Side-chain edits to a helical minibinder against a phage head-tail adaptor

The starting design is a 63-residue minibinder whose two helices, joined by a short loop, lie against a phage head-tail adaptor. All structures and outcomes described here are computational predictions, and none has been tested experimentally.

Target sequence: MKNSKTSDMRHKVDIYEQIDVEEDDEIKTKWRYCFSIWCSIISIFREFLEYKQLAGDTLRNRLVFETHYRDDVTTRNRLVYEGKMYSISIAGDTSGKHDRIRIIAEDIEDAGA

Starting binder sequence: QREREEREERERIAREARRRFREKMRELREELEENESEESRRVTRMEMRFYKEEYEEFIEALQ

A model of the two together, with the target as the first chain:
């Protein structure tokens, strides 16, 4: 399989980690920014966005990102892309050559704190 | 008349989506066959399942 070109890695993705913070004698979960990465987006159906919206909100927003190999992005992270937070369902090296990783991100229906 | 035109457009979109889905699955299957790492093959299989589910949801929602 051919990887995306480096010139296609023009999408900035912000990686977040979970931290536990003690506030008012309670442990609260918060998400802290770690770093940003530049990714390409691998998509089959983005050109059909109009029909996705006409079909209503039954489809979850799912994105596949590809970036250069790294081992510090896992399913325990979340990511923010274009102001929207996603959970990470898969993060891994598809070739075994330590060249690229794929990150499958799914939209989070989390409103507020 | 209007209903016929809408059905024809949905059918056109479904055909194109199927073509793209089949091509993506072929690419991933080739990667699966070329890859010597079982860990990477496992990741590829999960990606294939993800696209299959997304394709099926899209087709159902289109109808």
């Amino acid at each position: 399989m051919k990887n995306s070109k480096t010139s296609d890695m023009r999408h900035k993705v912000d990686i977040y980690e979970q931290i536990d913070v003690e506030e008012d004698d309670e442990i609260k979960t918060k998400w802290r920014y770690c770093f940003s990465i530049w990714c390409s987006i691998i998509s089959i159906f983005r050109e059909f966005l109009e029909y996705k919206q006409l079909a209503g909100d039954t489809l979850r927003n799912r994105l596949v990102f590809e970036t250069h190999y790294r081992d510090d992005v896992t399913t325990r992270n979340r990511l923010v892309y274009e102001g929207k937070m996603y959970s990470i369902s898969i993060a891994g090296d598809t070739s075994g050559k330590h060249d690229r990783i794929r990150i499958i991100a799914e939209d989070i229906e989390d409103a507020g704190a | 008349q209007r209903e016929r035109e809408e059905r024809e457009e949905r059918e056109r979109i479904a055909r194109e989506a199927r073509r793209r889905f089949r091509e993506k699955m072929r690419e991933l299957r080739e990667e699966l066959e070329e890859n010597e790492s079982e860990e990477s093959r496992r990741v590829t299989r999960m990606e294939m399942r993800f696209y299959k589910e997304e394709y099926e949801e899209f087709i159902e929602a289109l109808q």

At one end of the interface, binder Ile13, Ala17, Tyr55 and Phe58 gather around an aromatic patch formed by target Phe45, Phe48 and Tyr51. In the middle, the second helix crosses the target's strands, where binder Phe50 rests on target Arg62, Val64 and Ile104, and binder Glu47 and Glu57 pair with target Arg102 and Arg62, respectively. At the other end, binder Asn35 and Ser40 hydrogen-bond to the backbone of the target loop running from Asp93 to Gly96.

Trial 1. Arg20Lys, in the first helix, leaves predicted binding essentially unchanged. Lysine preserves the salt bridge to target Glu47 and also leans on target Phe48, so either positive side chain appears to serve. New packing elsewhere, including binder Phe21 against target Ile44, brings no clear benefit, and the starting design remains the running best.

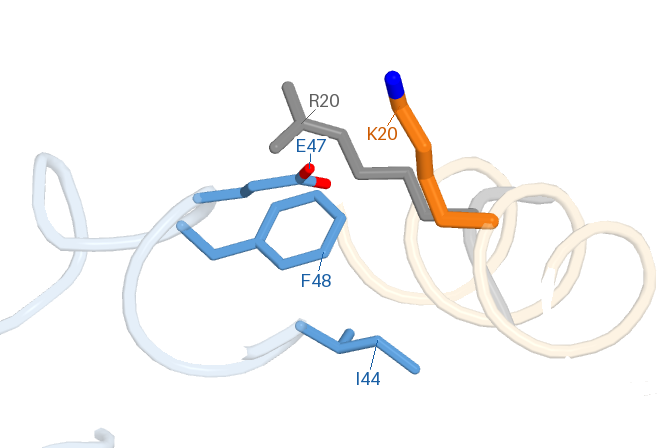
Arg20Lys beside target Ile44, Glu47 and Phe48, with the old side chain in gray, the new one in orange and target residues in blue. The close-ups each come from a single predicted structure, whose polar contacts are dashed; the discussion ignores those that don't recur across predictions.

Trial 2. With Phe50Val and Tyr51Asp in the second helix, the modelled interface deteriorates. The original rings together cover target Ile44, Arg62, Val64 and Ile104, whereas the variant cannot be placed reliably. Putting a carboxylate against nonpolar target Ile44 and Val64 is plausibly costly, but the effects of the two edits cannot be separated. Neither is kept.

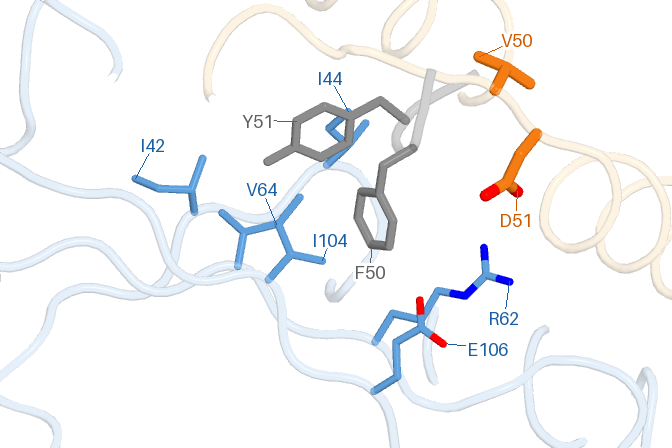
Phe50Val and Tyr51Asp laid onto the earlier design's pose, near target Ile44, Arg62, Val64 and Ile104.

Trial 3. Ile13Asp and Ser40Arg, one in each helix, are predicted to destabilize the complex. The first puts a charge where isoleucine meets target Phe48 and Tyr51. The second replaces a small hydrogen-bonding partner of the target Asp93 and Gly96 backbone with a long, charged chain. Either could be responsible, since the variant's position is uncertain, and both are dropped.

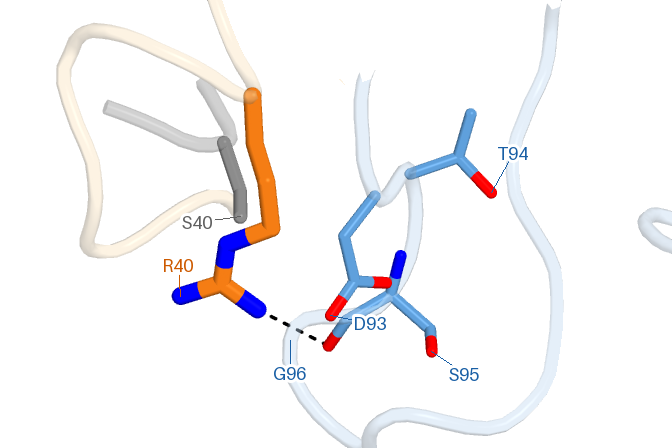
Ser40Arg beside target Asp93, Thr94, Ser95 and Gly96.

Trial 4. Phe58Leu, late in the second helix, improves predicted binding. Phenylalanine touches target Phe48 and Leu59, while leucine settles against target Phe45 and Phe48, and binder Arg20 gains a hydrogen bond to the backbone of target Ile44. A smaller, branched hydrophobic group may fit the two rings more comfortably. The edit is carried forward.

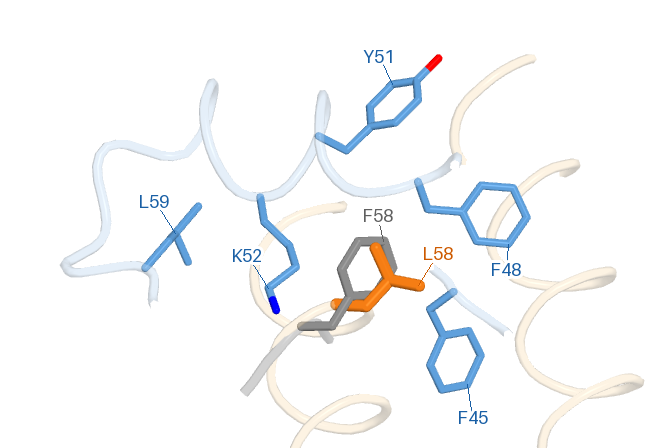
Phe58Leu among target Phe45, Phe48, Tyr51, Lys52 and Leu59.

Trial 5. Ser40Tyr reduces predicted binding. Tyrosine still lies against target Asp93 and Gly96 but lacks serine's hydrogen bonds to their backbone, and the bonds from binder Glu31 and Asn35 to target Thr94 and Ser95 also disappear. The ring probably holds its hydroxyl too far out to substitute for serine so close to the target loop. Serine stays.

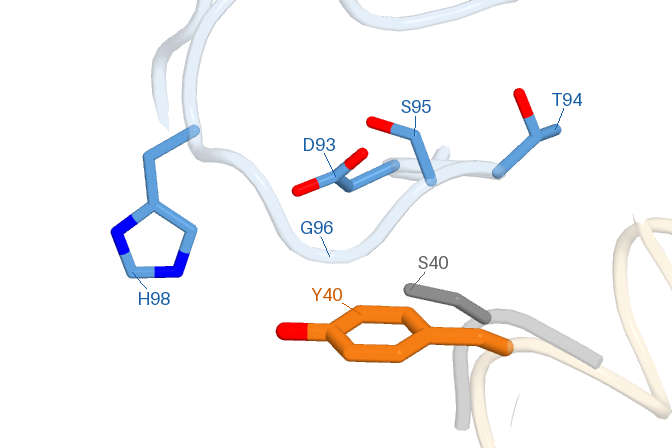
Ser40Tyr with target Asp93, Thr94, Ser95, Gly96 and His98.

Trial 6. When Ser40Thr is combined with Phe50Lys, the modelled interface deteriorates sharply. No dependable arrangement of the complex emerges. Threonine retains a hydroxyl but adds a methyl group that may crowd the target loop, and lysine brings a positive charge to a site beside target Arg62 and Ile104. Their separate costs are unknown, and the running best stands.

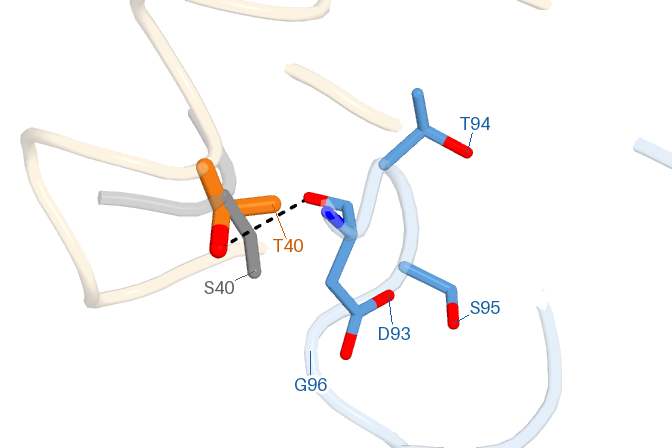
Ser40Thr next to the target loop from Asp93 to Gly96.

Trial 7. The second-helix edits Val43Phe and Glu54Gln reduce predicted binding. Where valine meets target Gly92, phenylalanine also reaches target Ile90, Ala91, Thr94, Arg102 and Ile104. Glutamine stays on target Phe45 and bonds to the backbone of target Arg62. However, binder Tyr51 leaves target Val64, and hydrogen bonds to target Thr94 and Ser95 are lost. The added bulk or the missing charge may outweigh the wider contact, and the pair is discarded.

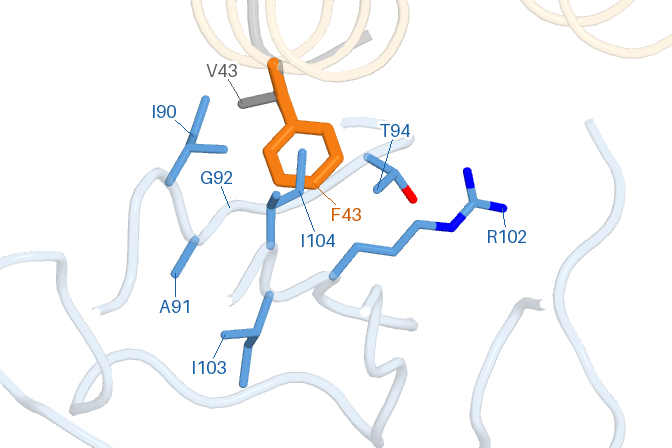
Val43Phe with target Ile90, Ala91, Gly92, Thr94, Arg102 and Ile104.

Trial 8. Thr44Ile, in the second helix, is predicted to stabilize the complex. Threonine only grazes target Thr94, whereas isoleucine packs against it, and binder Met46 now reaches target Ile104. The hydrogen bonds from binder Glu31 to target Thr94 and from binder Asn35 to target Ser95 vanish here too, which suggests that better nonpolar packing can compensate for them. This variant becomes the running best.

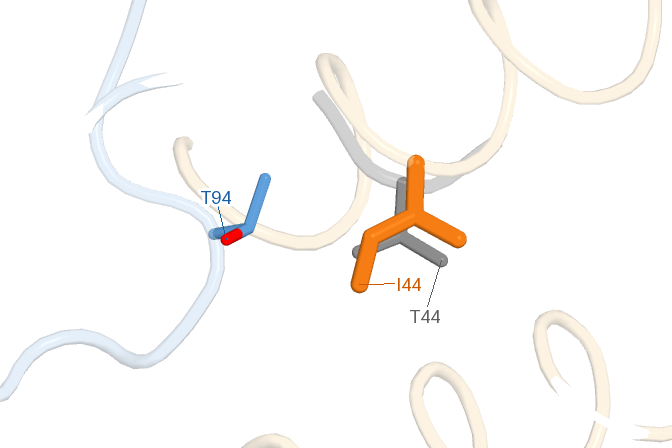
Thr44Ile beside target Thr94.

Trial 9. With Ala17Val in the first helix and Asn35Thr in the connecting loop, the modelled interface improves. Valine contacts target Phe45 and Phe48 as alanine does, and threonine keeps the hydrogen bond to the backbone of target Thr94. Valine may fill the space by the rings more fully, but the unchanged contacts do not show which edit helps. Both are carried forward.

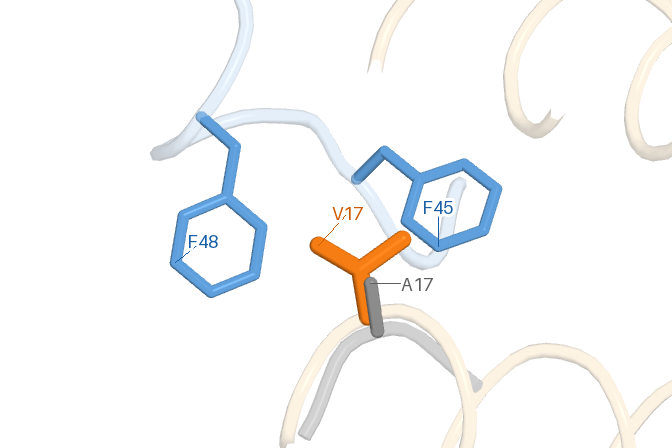
Ala17Val beside target Phe45 and Phe48.

Trial 10. Lys24Met and Leu58Lys greatly reduce predicted binding. Methionine keeps the contact with target Ile44 and adds target Met1, while the new lysine takes leucine's place against target Phe45 and Phe48. Binder Glu16 and Val17 lose target Phe48, and binder Glu16 and Arg20 approach the like charges of target Glu47 and Arg46. Charge in the aromatic patch is a likely cause, though it is not tested alone. Neither edit is retained.

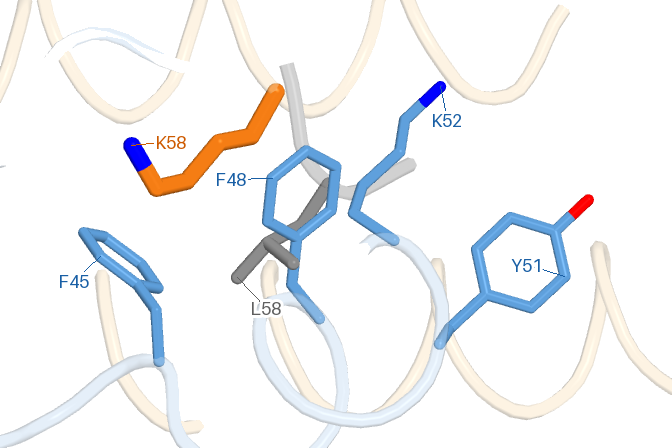
Leu58Lys among target Phe45, Phe48, Tyr51 and Lys52.

Trial 11. After Thr35Gly, predicted binding is about the same. Glycine makes no lasting contact with the target, so this position's hydrogen bond to the backbone of target Thr94 is lost. Binder Ser40 gains a bond to that same residue's backbone, which may make up the difference. The running best keeps threonine.

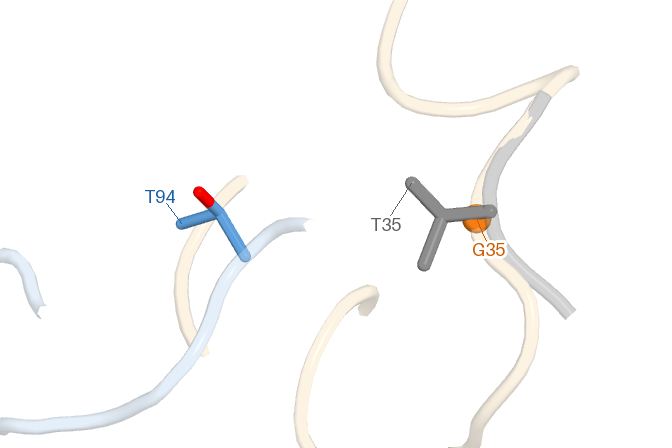
Thr35Gly near target Thr94.

Trial 12. Glu27Phe and Glu31Tyr, both in the first helix, are predicted to destabilize the complex. Binder position 27, previously without a steady partner, now touches target Met1. The tyrosine meets target Met1 and Thr94 and bonds to the latter's backbone, but gives up glutamate's salt bridge to target Arg102. Binder Thr35 also loses its bond to target Thr94. The new packing apparently fails to repay these losses, and both glutamates stay.

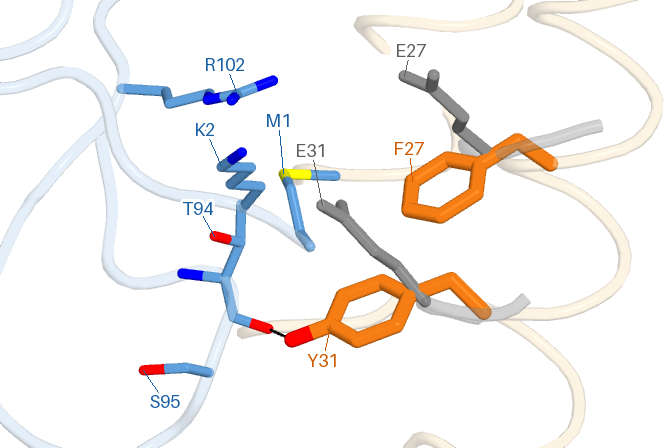
Glu27Phe and Glu31Tyr with target Met1, Lys2, Thr94, Ser95 and Arg102.

Trial 13. With Val17Tyr and Ser40Lys, the modelled interface deteriorates severely. Both edits enlarge residues that sit close to the target, valine against its Phe45 and Phe48 and serine against its Asp93 and Thr94. Crowding at either site is a reasonable inference, although the variant's placement is too uncertain to assign new contacts. The pair is set aside.

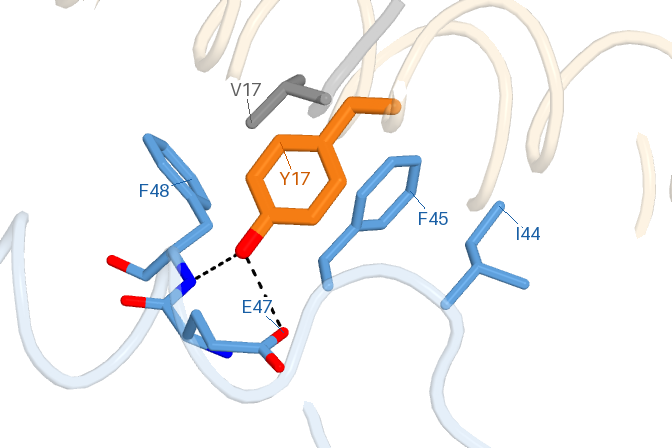
Val17Tyr with target Ile44, Phe45, Glu47 and Phe48.

Trial 14. Glu53Asp, in the second helix, makes no appreciable difference to predicted binding. Glutamate forms a salt bridge with target Arg62, which the shorter aspartate scarcely reaches, and binder Glu31 picks up a contact with target Met1. This particular bridge seems to contribute little, and the running best is unaltered.

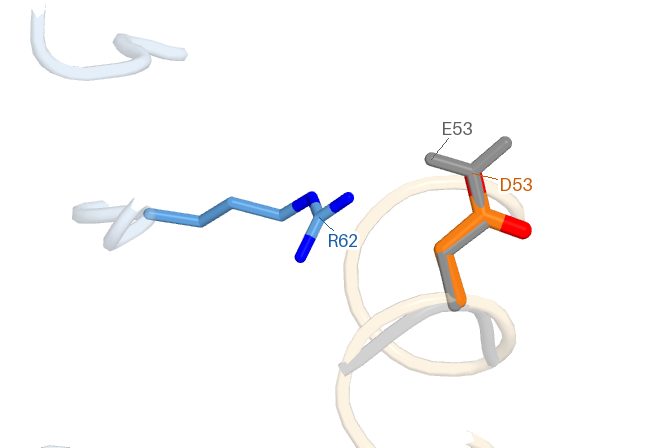
Glu53Asp beside target Arg62.

Trial 15. Glu31Val and Arg42Leu together reduce predicted binding. Valine trades the salt bridge with target Arg102 for contact with target Met1, and leucine rests on target Ile90, which arginine only brushes. Binder Thr35 and Met46 lose their hold on the target Thr94 backbone and Ile104, respectively, and binder Glu53 nears the like charge of target Glu106. As in trial 12, the lost bridge may matter, but a second edit clouds the comparison. Both edits are dropped.

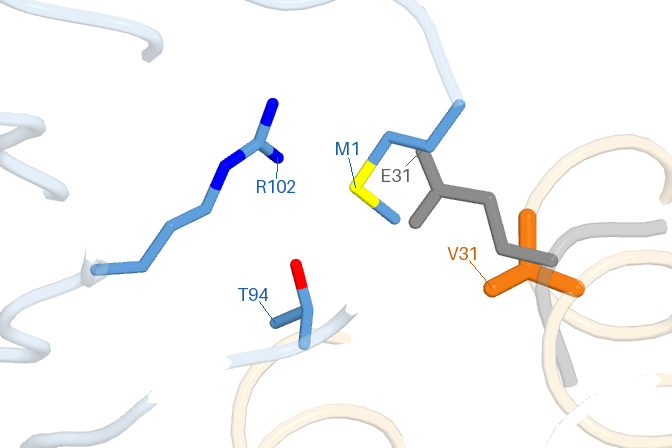
Glu31Val with target Met1, Thr94 and Arg102.

Trial 16. Arg20Lys and Phe50Val together improve predicted binding. Lysine stays on target Phe48 but lacks arginine's bonds to target Glu47 and the Ile44 backbone. Valine keeps target Arg62 and Ile104 while releasing target Ser89, Ala105 and Glu106. These diminished contacts do not explain the gain, and Arg20Lys was tested alone only in an earlier design. Valine's acceptability here does suggest that Tyr51Asp was the main liability in trial 2. Both edits are kept.

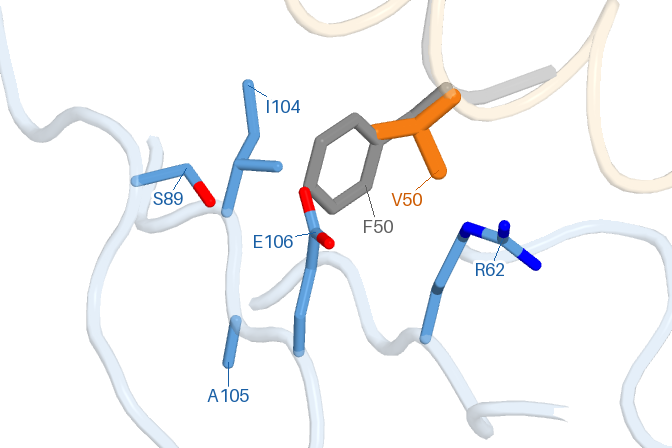
Phe50Val with target Arg62, Ser89, Ile104, Ala105 and Glu106.

The design from trial 16 is the best overall. It carries Ala17Val, Arg20Lys, Asn35Thr, Thr44Ile, Phe50Val and Phe58Leu, its interface is modelled with confidence, and its predicted binding is greatly improved over the start.

Final binder sequence: QREREEREERERIAREVRRKFREKMRELREELEETESEESRRVIRMEMRVYKEEYEELIEALQ

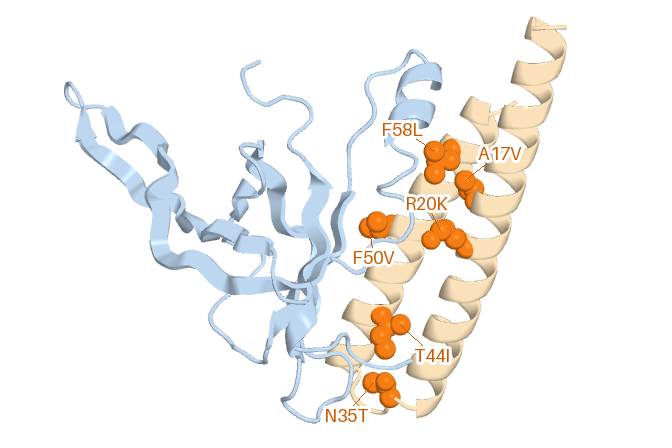
The whole final complex, with the target in pale blue, the binder in pale orange and the side chains that differ from the start as orange spheres.

The predictions favor a binder that covers target Phe45 and Phe48 with moderately sized hydrophobic side chains, namely binder Ile13, Val17 and Leu58, supported by Phe21 and Tyr55. Along the target's strands and adjoining loops, they favor nonpolar packing from binder Val43, Ile44, Met46 and Val50, with binder Tyr51 spanning target Ile44 and Val64. Of these, leucine at 58 and isoleucine at 44 are each backed by a single edit.

Among polar groups, the predictions favor a small serine at binder position 40, bonded to the target loop's backbone. The best design also retains binder Glu31 and Glu47 facing target Arg102, and binder Glu57 facing target Lys52 and Arg62. Binder position 20 accepts arginine or lysine, 35 threonine or glycine, and 53 either acid.

Changes to avoid in the binder are a larger residue at position 40, charge at 13, 50, 51 or 58, aromatic bulk at 17 or 43, and loss of the acid at 31, although most of these warnings rest on paired edits. On this target, a side chain's size and polarity appear to matter more to predicted binding than how many residues it touches.